# A minibinder against a Bacteroidota sulfotransferase

The starting design is a 93-residue minibinder that rests two helices and their neighbouring loops against a sulfotransferase family protein from Bacteroidota. Every structure here is computed, and every change in binding is a model's judgement of the interface, not a measurement.

Target sequence (possibly a single domain): MLISHTKKFIFIHNYKVAGTSIRTGLRNYNSKSPIKSSLGTKLGMLIGKYPKIFSSQFDGHIRAKDLKAKLPAEVFESYFKFGFVRNPWDWQVSLYEFMLKDKDHYQHEFIKNLGSFEKYLAWRIEKELRFQKDFFYDGDQLLVDYVGKLETLNEDMEAIATKLNIKIEVPHLKKSRDNKKFLHYYTPETVALVADAFKKDIEAFGYTVPEI

Starting binder: MKISEENKEQLRKLTFQFMNENGADASTVAGLLEFLKEKGAAHLVKYVSAFPEPFERMIERARLGNSGFSPSGSYSSDDDARSFAKFFDYPFR

Modelled complex:
């Protein structure tokens, strides 16, 4: 999560959607402690122009509904709120590969010992089903103003930057639509498993079932 | 209460095994205590029973979606919950 009082926005950081790159591009607008803030921001806080609310006070992956409960209503309601989602099939592969790569992840050995992506999906669906929708919704109520997609990151960030009247330098991401490399993890059966289990995300964000 | 490094490591491994096998949504401290007994680790029960709150918080964080997603790219300066060893050191200092 990143909050800016100078530009009045909140970034909700979902997992595996280039959130570190997005935070880096927004870092000059970030609300930090007064010691770490620019002189202009320090002065604004001292004279009561800006709330004494800092991004570091919250879980980095805090959900919009939990952030709403922790912020003054005027701040949450009046600030432009946005975040990003990822193709649900690609998101599963990204999570799986990260857990396999990060030997310090507490589930690393468990996921490695499952032995296949198909067994990973079965475990995720049965035991730890999670939705990207939950970052941005309270039930069926959307709590944010804009949900971008990793697949169109540059276009979505340009739209957000225009709305906020800011300049954003997101580290150059390869825009190759060869992001379909995730499809070789799937069979028609496992494509259908994700289509069924993650229907909420597919419908909420307008994804389509990939063809393999 | 002091805990040996051997017992810390065994408790860490069995706690993760319990949570992974049950999934975060079905995990409870009471379930962890029974799991420890079933695994022949009854000698670890006292550490969980004496300090249940750290385990309750860890399970609750896992239910909220932090488990299984390991926050690659977490930028909190608080070092929020990256290390299970840090978690265990708090109640046994």
């Amino acid at each position: 999560m990143l909050i800016s009082h100078t530009k009045k926005f909140i970034f909700i950081h979902n997992y595996k959607v280039a959130g570190t790159s997005i935070r880096t591009g927004l870092r000059n607008y970030n609300s930090k402690s007064p010691i770490k803030s620019s002189l202009g921001t320090k002065l604004g806080m001292l004279i009561g122009k800006y709330p004494k609310i800092f991004s570091s006070q919250f879980d980095g992956h805090i959900r919009a509904k939990d952030l709403k409960a922790k912020l003054p209503a005027e701040v949450f309601e009046s600030y432009f709120k946005f975040g990003f989602v990822r193709n649900p099939w690609d998101w599963q592969v990204s999570l799986y590969e990260f857990m396999l790569k990060d030997k310090d992840h507490y589930q690393h050995e468990f996921i490695k010992n499952l032995g296949s992506f198909e067994k990973y999906l079965a475990w995720r669906i049965e035991k730890e089903l999670r939705f990207q929708k939950d970052f941005f919704y309270d039930g069926d109520q959307l709590l944010v103003d804009y949900v971008g997609k990793l697949e169109t990151l540059n276009e979505d960030m340009e739209a957000i930057a225009t709305k906020l009247n800011i300049k954003i330098e997101v580290p150059h991401l390869k825009k190759s639509r060869d992001n379909k490399k995730f499809l070789h993890y799937y069979t028609p059966e496992t494509v259908a498993l994700v289509a069924d289990a993650f229907k909420k995300d597919i419908e909420a964000f307008g994804y389509t079932v990939p063809e393999i | 209460m002091k805990i040996s490094e051997e017992n810390k490591e065994q408790l860490r491994k069995l706690t993760f095994q319990f949570m992974n096998e049950n999934g975060a949504d079905a995990s409870t401290v009471a379930g962890l205590l029974e799991f420890l007994k079933e695994k022949g680790a009854a000698h670890l029960v006292k550490y969980v029973s004496a300090f249940p709150e750290p385990f309750e918080r860890m399970i609750e964080r896992a239910r909220l979606g932090n488990s299984g997603f390991s926050p690659s790219g977490s930028y909190s300066s608080d070092d929020d919950a990256r290390s299970f060893a840090k978690f265990f050191d708090y109640p046994f200092r």

In helix 1, the binder's Phe16 lies against target Tyr106, while Asn20 hydrogen-bonds to target Gln107 and Trp123 and leans on Phe110. Binder Asp25 and Arg61 form salt bridges with target Arg130 and Asp59, respectively. In the long loop after helix 4, binder Phe69 nestles among target Tyr15, Trp91, Leu95 and Arg130. Each design mutates the incumbent, the best so far.

## The salt bridges and the long loop

With N22E, R61P and S70D, the modelled complex seems far more loosely bound. No reliable placement emerges. Proline cannot replace binder Arg61's bridge to target Asp59 and may disrupt helix 4, while Asp70 puts a charge where serine lay against target Phe98.

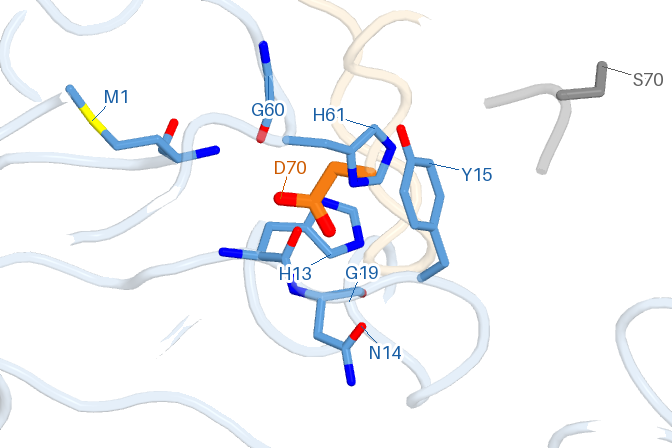
S70D overlaid on the earlier pose near target Tyr15 and His61, with the old side chain gray, the new one orange and target residues blue. Each close-up shows one of several predicted models, with close polar atoms joined by dashes; the description keeps to bonds found in a majority of the models.

Under N22Q, A24Y and D25E, predicted affinity falls sharply. The model cannot settle on a binding mode. Binder Ala24 had a backbone hydrogen bond to target Glu128, and tyrosine may crowd that close approach, though the other mutations could contribute.

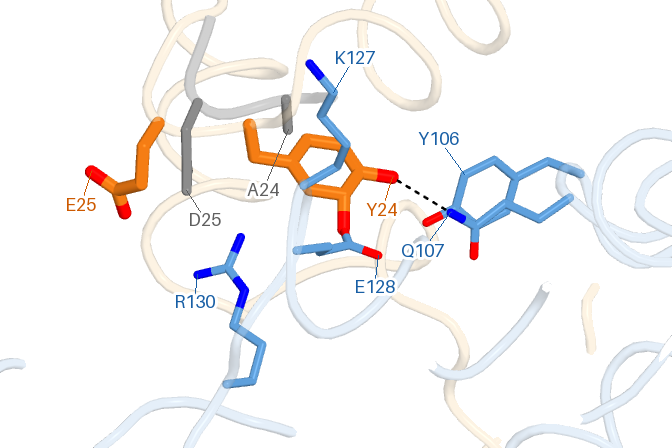
A24Y and D25E near target Glu128 and Arg130.

Predicted binding strength for the N66Y, F69Y, S74E variant is higher than for the incumbent. Binder Asn66 only grazed the target, but Tyr66 lies against target Asp59 and His61 and hydrogen-bonds to Tyr15 and the backbone of His61 and Ile62. The binder repositions, adding backbone bonds from its Arg63 to target Arg130 and its Gly65 to target Tyr15, and ending a like-charge approach of its Asp80 to target Asp59. These gains apparently outweigh the loss of Phe69's niche, since neither Tyr69 nor Glu74 keeps a lasting contact. All three mutations carry forward.

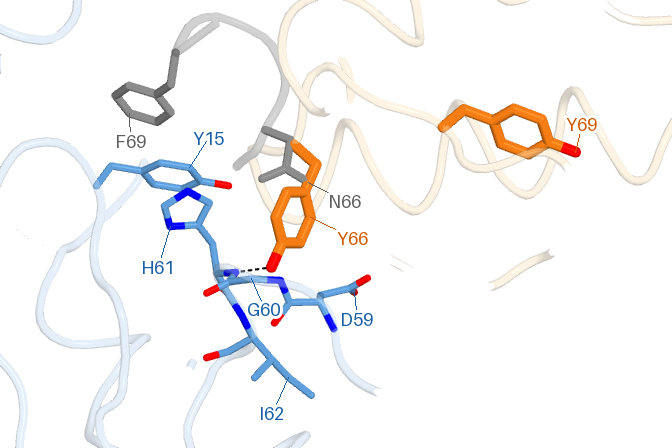
F69Y and N66Y near target Tyr15, Asp59 and His61, with the old binder overlaid on the new pose.

The next mutations are A24G, R61I and A62S, and the predicted hold is much looser. The binder's position becomes uncertain. Isoleucine removes the bridge to target Asp59, and glycine may slacken the loop that bonds to target Glu128.

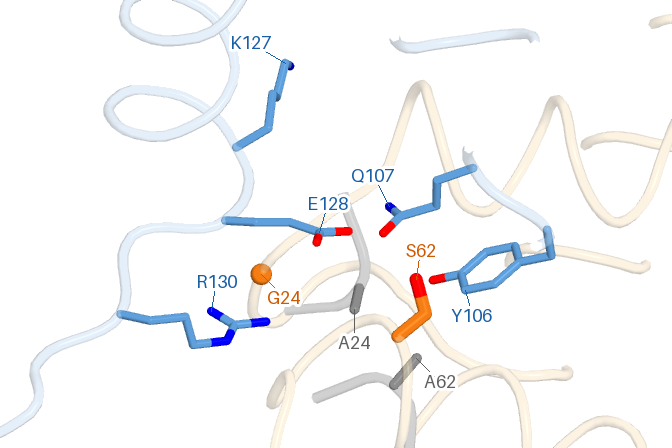
A62S and A24G overlaid on the earlier pose near target Tyr106, Glu128 and Arg130.

With Q10E, D25K and S77H, the complex is predicted to be more tightly bound. Binder Lys25 gives up aspartate's bridge to target Arg130 and just brushes Leu129, and binder position 10 stays out of contact. His77, unlike the serine before it, reaches the target, hydrogen-bonding to Arg23 and the Met1 backbone. In the adjusted pose, binder Asn20 and Glu21 settle against target Gln107 and Phe110, and binder Arg82 pairs with target Asp102, although binder Ser67 leaves target Tyr106. This becomes the incumbent, with no single mutation shown to be responsible.

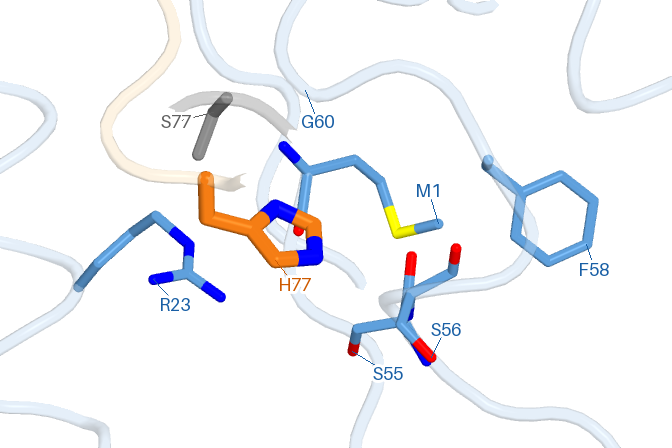
S77H near target Met1 and Arg23.

## Helix 4 and the contacts around target Tyr106

Under A62P, R63G and S67H, computed affinity drops steeply. No dependable pose is found. Binder Ala62 and Arg63 both made backbone hydrogen bonds to target Arg130, and proline and glycine, both poor helix formers, plausibly unsettle that geometry.

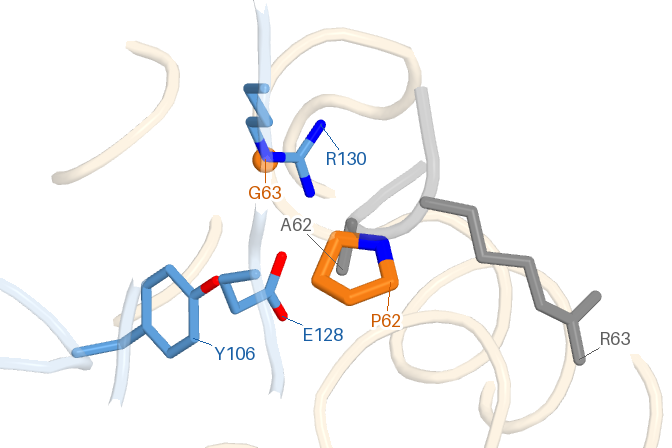
R63G and A62P overlaid on the earlier pose near target Arg130.

The F16L, R63Q, F84E variant is expected to bind far more weakly than the incumbent. Binder Leu16 still meets target Tyr106 and Gln63 keeps the backbone bond to target Arg130, but Glu84 loses phenylalanine's contact with Tyr106. A carboxylate is probably a poor partner for that ring. Binder Phe87 moves onto Tyr106, yet the Arg61 bridge and helix 1's new contacts are lost.

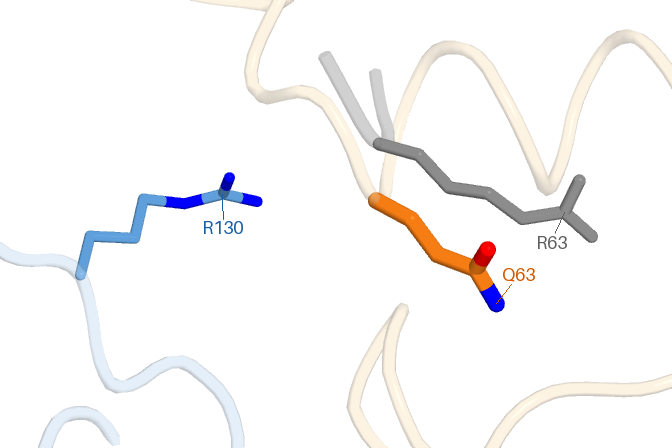
R63Q beside target Arg130.

The mutations S49D, S70P and R82Y give a tighter predicted hold. Their own contacts do not explain it: binder Asp49 is out of contact, Pro70 only skims target Asp59, and Tyr82 forfeits the bridge to target Asp102. The pose changes, however, bringing binder Tyr66 against target Arg63 and binder Ser67 against target His105 and Tyr106. Proline may stiffen the loop in a useful shape. All three mutations join the incumbent.

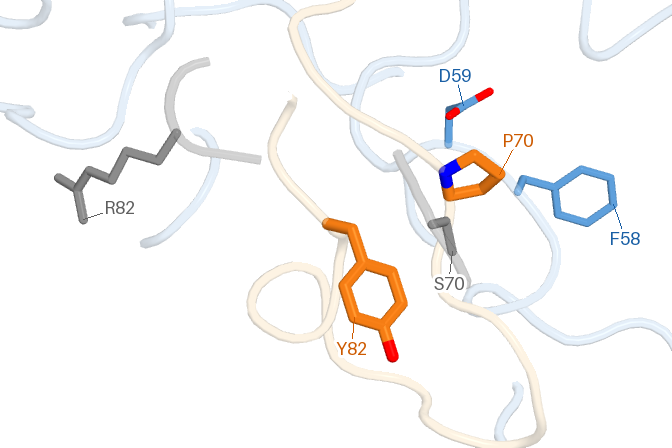
R82Y and S70P with target Phe58 and Asp59, the old binder overlaid on the new pose.

## The loop facing target Asp59

With Y66D, P70Y and E74S, the predicted complex is much looser. Binder Tyr66 covered target Asp59, Ile62 and Arg63, whereas aspartate sets a negative charge beside Asp59, which probably repels it. Binder Tyr70 only grazes target His61, Ser74 makes no lasting contact, and Ser67 leaves target Tyr106.

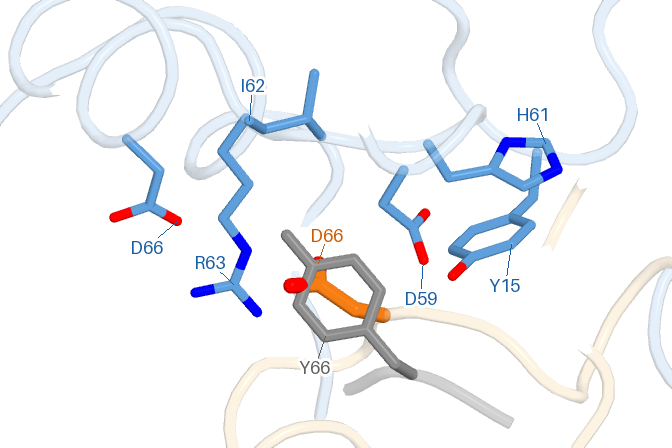
Y66D near target Asp59, Ile62 and Arg63.

Under E10Q, L64S and H77D, predicted affinity goes far down. Direct contacts say little about why: binder position 10 stays clear, position 64 stays marginal, and Asp77 faintly touches target Arg27 and Lys32, replacing a histidine that had already lost contact. The effect may be indirect, as binder Tyr66 leaves target Arg63 and Ser67 leaves target His105 and Tyr106.

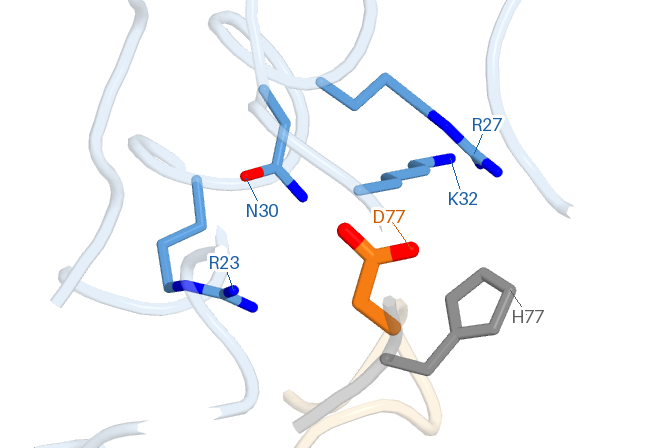
H77D near target Arg27 and Lys32, with the old binder overlaid on the new pose.

Computed binding strength for F16L, Y69L and F84M lies far below the incumbent's. The model cannot place the binder reliably. Binder Phe16 and Phe84 both pressed against target Tyr106, and aliphatic replacements may fit that ring less well.

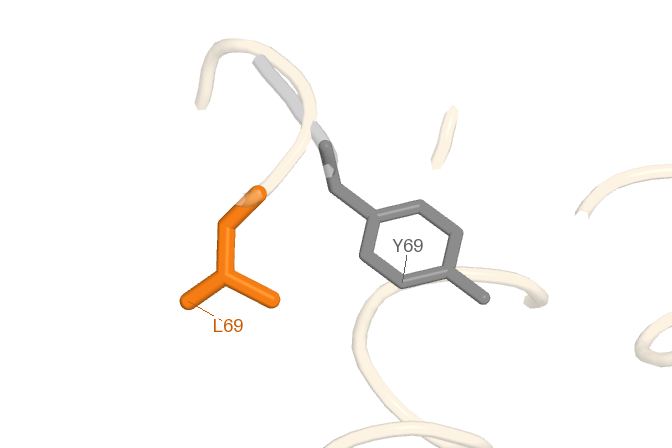
Y69L, with no target residue close enough to draw.

Next come A62D, G65Y and Y66T, and the modelled grip is far looser. No trustworthy arrangement results. Binder Gly65 made backbone bonds to target Tyr15 and Arg63, where a bulky residue may not fit, and threonine is probably too short to cover Tyr66's patch.

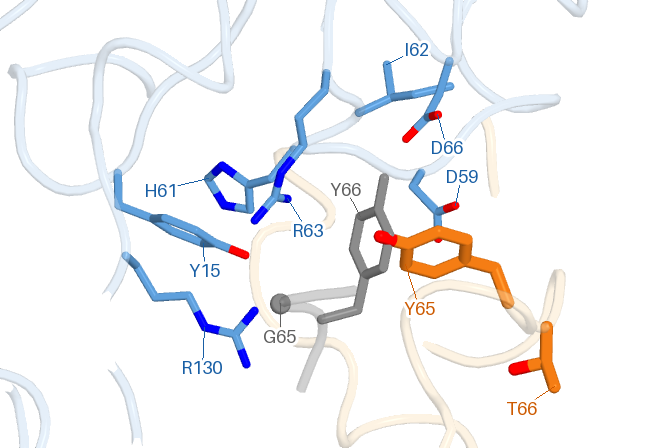
Y66T and G65Y overlaid on the earlier pose near target Tyr15, Asp59 and Arg63.

## Helix 1 and the interface rim

With G23S, Y75H and S76W, the complex is predicted to be far less tightly bound. Its arrangement is unresolved. Binder Gly23 only brushed target Lys127 and Glu128, and Tyr75 and Ser76 only brushed target Ser56, so these contacts leave the decline unexplained.

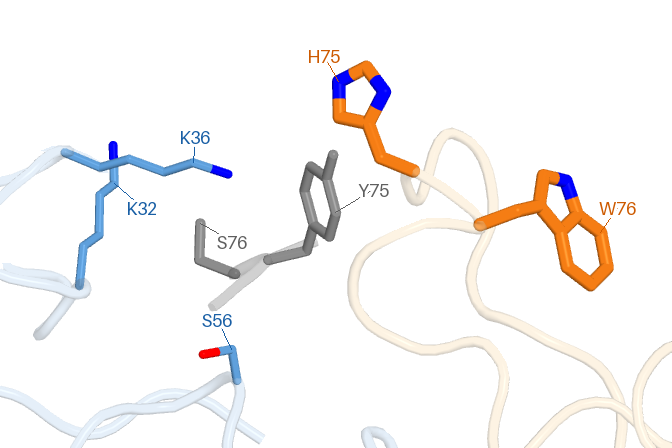
S76W and Y75H overlaid on the earlier pose near target Lys36 and Ser56.

Under N20M, P71E and D78N, expected affinity falls a long way. Binder Met20 lies against target Gln107, Phe110 and Trp123 but cannot reproduce asparagine's hydrogen bonds to Gln107 and the Tyr106 backbone. Binder Glu71 and Glu74 gain salt bridges to target Lys16 and Arg23, and Asn78 makes only slight contact. The bridges apparently do not compensate, and binder Tyr66 and Ser67 slip off target Arg63 and His105.

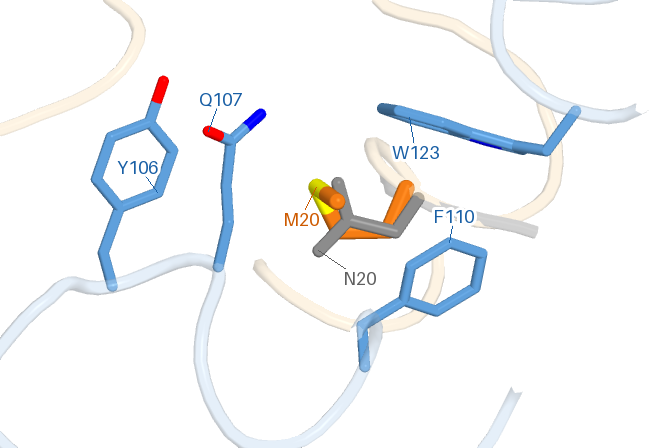
N20M among target Tyr106, Gln107, Phe110 and Trp123.

Predicted binding for the M19L, P71D, F84H variant is much weaker than for the incumbent. Binder Leu19 loses methionine's contact with target Tyr106, though His84 keeps its own. Asp71 pairs with target Arg23, but again a new bridge comes with central losses: binder Asn20's bond to the Tyr106 backbone, Tyr66's contact with target Arg63 and Ser67's with target His105.

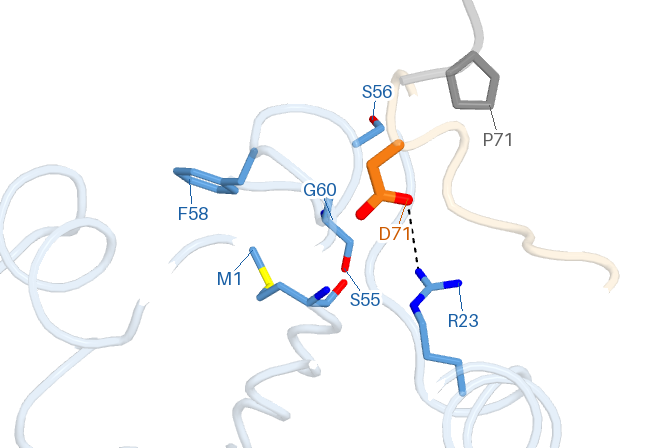
P71D near target Arg23 and Ser56, with the old binder overlaid on the new pose.

The mutations Y69F, P70S and F84V leave the predicted hold far looser. Binder positions 69 and 70 return to their starting residues without regaining their original contacts, and Val84 still meets target Tyr106. Binder Asn20 loses its bond to the Tyr106 backbone and Ser67 leaves target His105, perhaps because the loop is floppier or valine smaller.

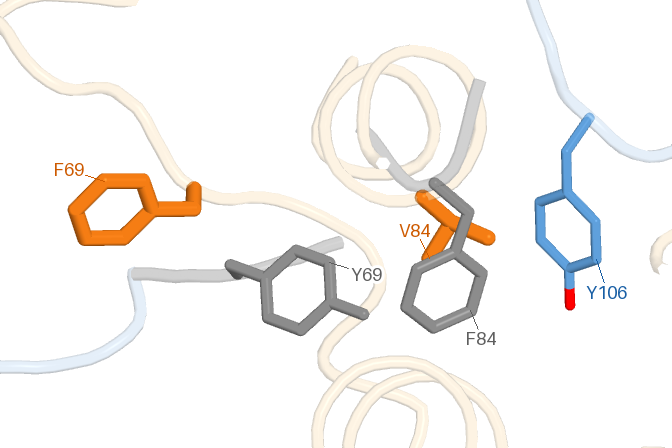
Y69F and F84V with target Tyr106.

With A24T, R63D and Y75K, the modelled complex seems much more loosely bound. Binder Thr24 adds hydrogen bonds to target Glu128 and Arg130, Asp63 keeps the backbone bond to Arg130, and Lys75 is out of contact. The extra bonds may come at the cost of overall fit, since binder Asn20 loses contacts with target Tyr106 and Gln107, and Tyr66 leaves target Arg63.

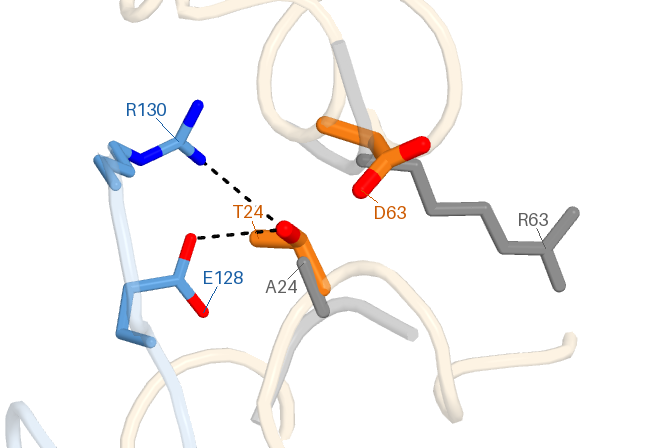
A24T and R63D beside target Glu128 and Arg130.

Under L64Y, P71R and Y75F, predicted affinity drops heavily. The model finds no convincing placement. All three binder positions were only marginally in contact, so the cause is unclear, though tyrosine may crowd target Arg63 and Arg130.

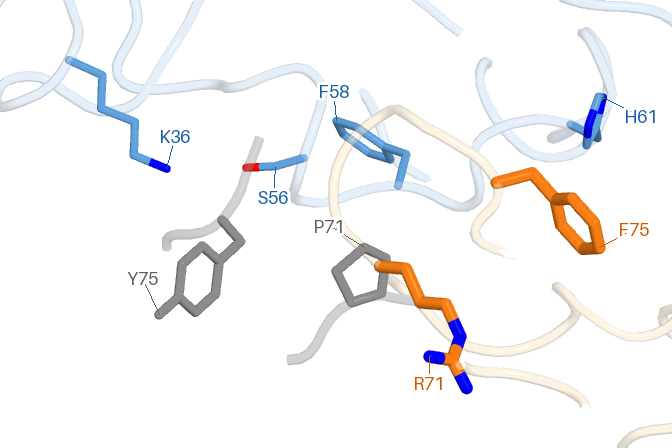
P71R and Y75F near target Lys36, Ser56 and Phe58.

## What the target wants

The best design is the incumbent formed by S49D, S70P and R82Y, which also carries Q10E, D25K, N66Y, F69Y, S74E and S77H. It is predicted to bind far better than the start, with a confidently modelled interface.

Final binder: MKISEENKEELRKLTFQFMNENGAKASTVAGLLEFLKEKGAAHLVKYVDAFPEPFERMIERARLGYSGYPPSGEYSHDDDAYSFAKFFDYPFR

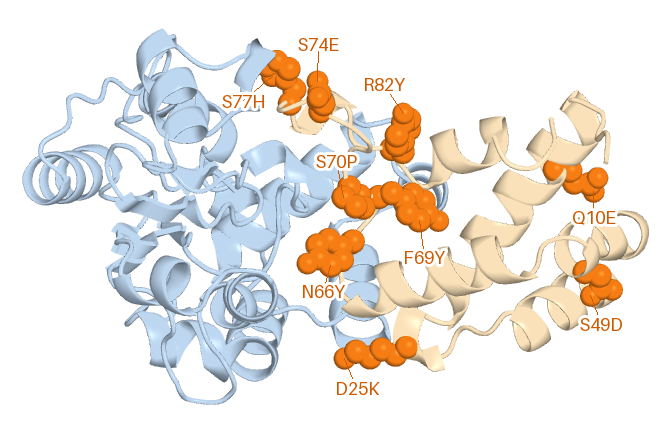
The final complex, with the target pale blue, the binder pale orange and side chains that differ from the start as orange spheres.

Because the mutations came in groups, preferences at individual positions are inferences. The predictions favor hydrophobic cover for target Tyr106, from binder Phe16, Met19 and Phe84, with little Ser67 alongside. They favor a polar amide at binder position 20 that can hydrogen-bond to target Gln107 and the Tyr106 backbone, with Glu21 resting on target Phe110.

Around target Asp59, they favor a positive partner at binder position 61 and a tyrosine at 66 that also spans target Ile62 and Arg63, with proline at 70 possibly bracing the loop. Backbone hydrogen bonds to target Glu128, Arg130, Tyr15 and Arg63 appear best served by small residues at binder positions 24 and 65 and an intact helix at 62 and 63.

The predictions argue against negative charge beside target Asp59, helix breakers in helix 4, and bulk where the backbones meet. New salt bridges at the rim seem a poor trade when they come with the loss of central contacts made by binder Asn20, Tyr66 and Ser67.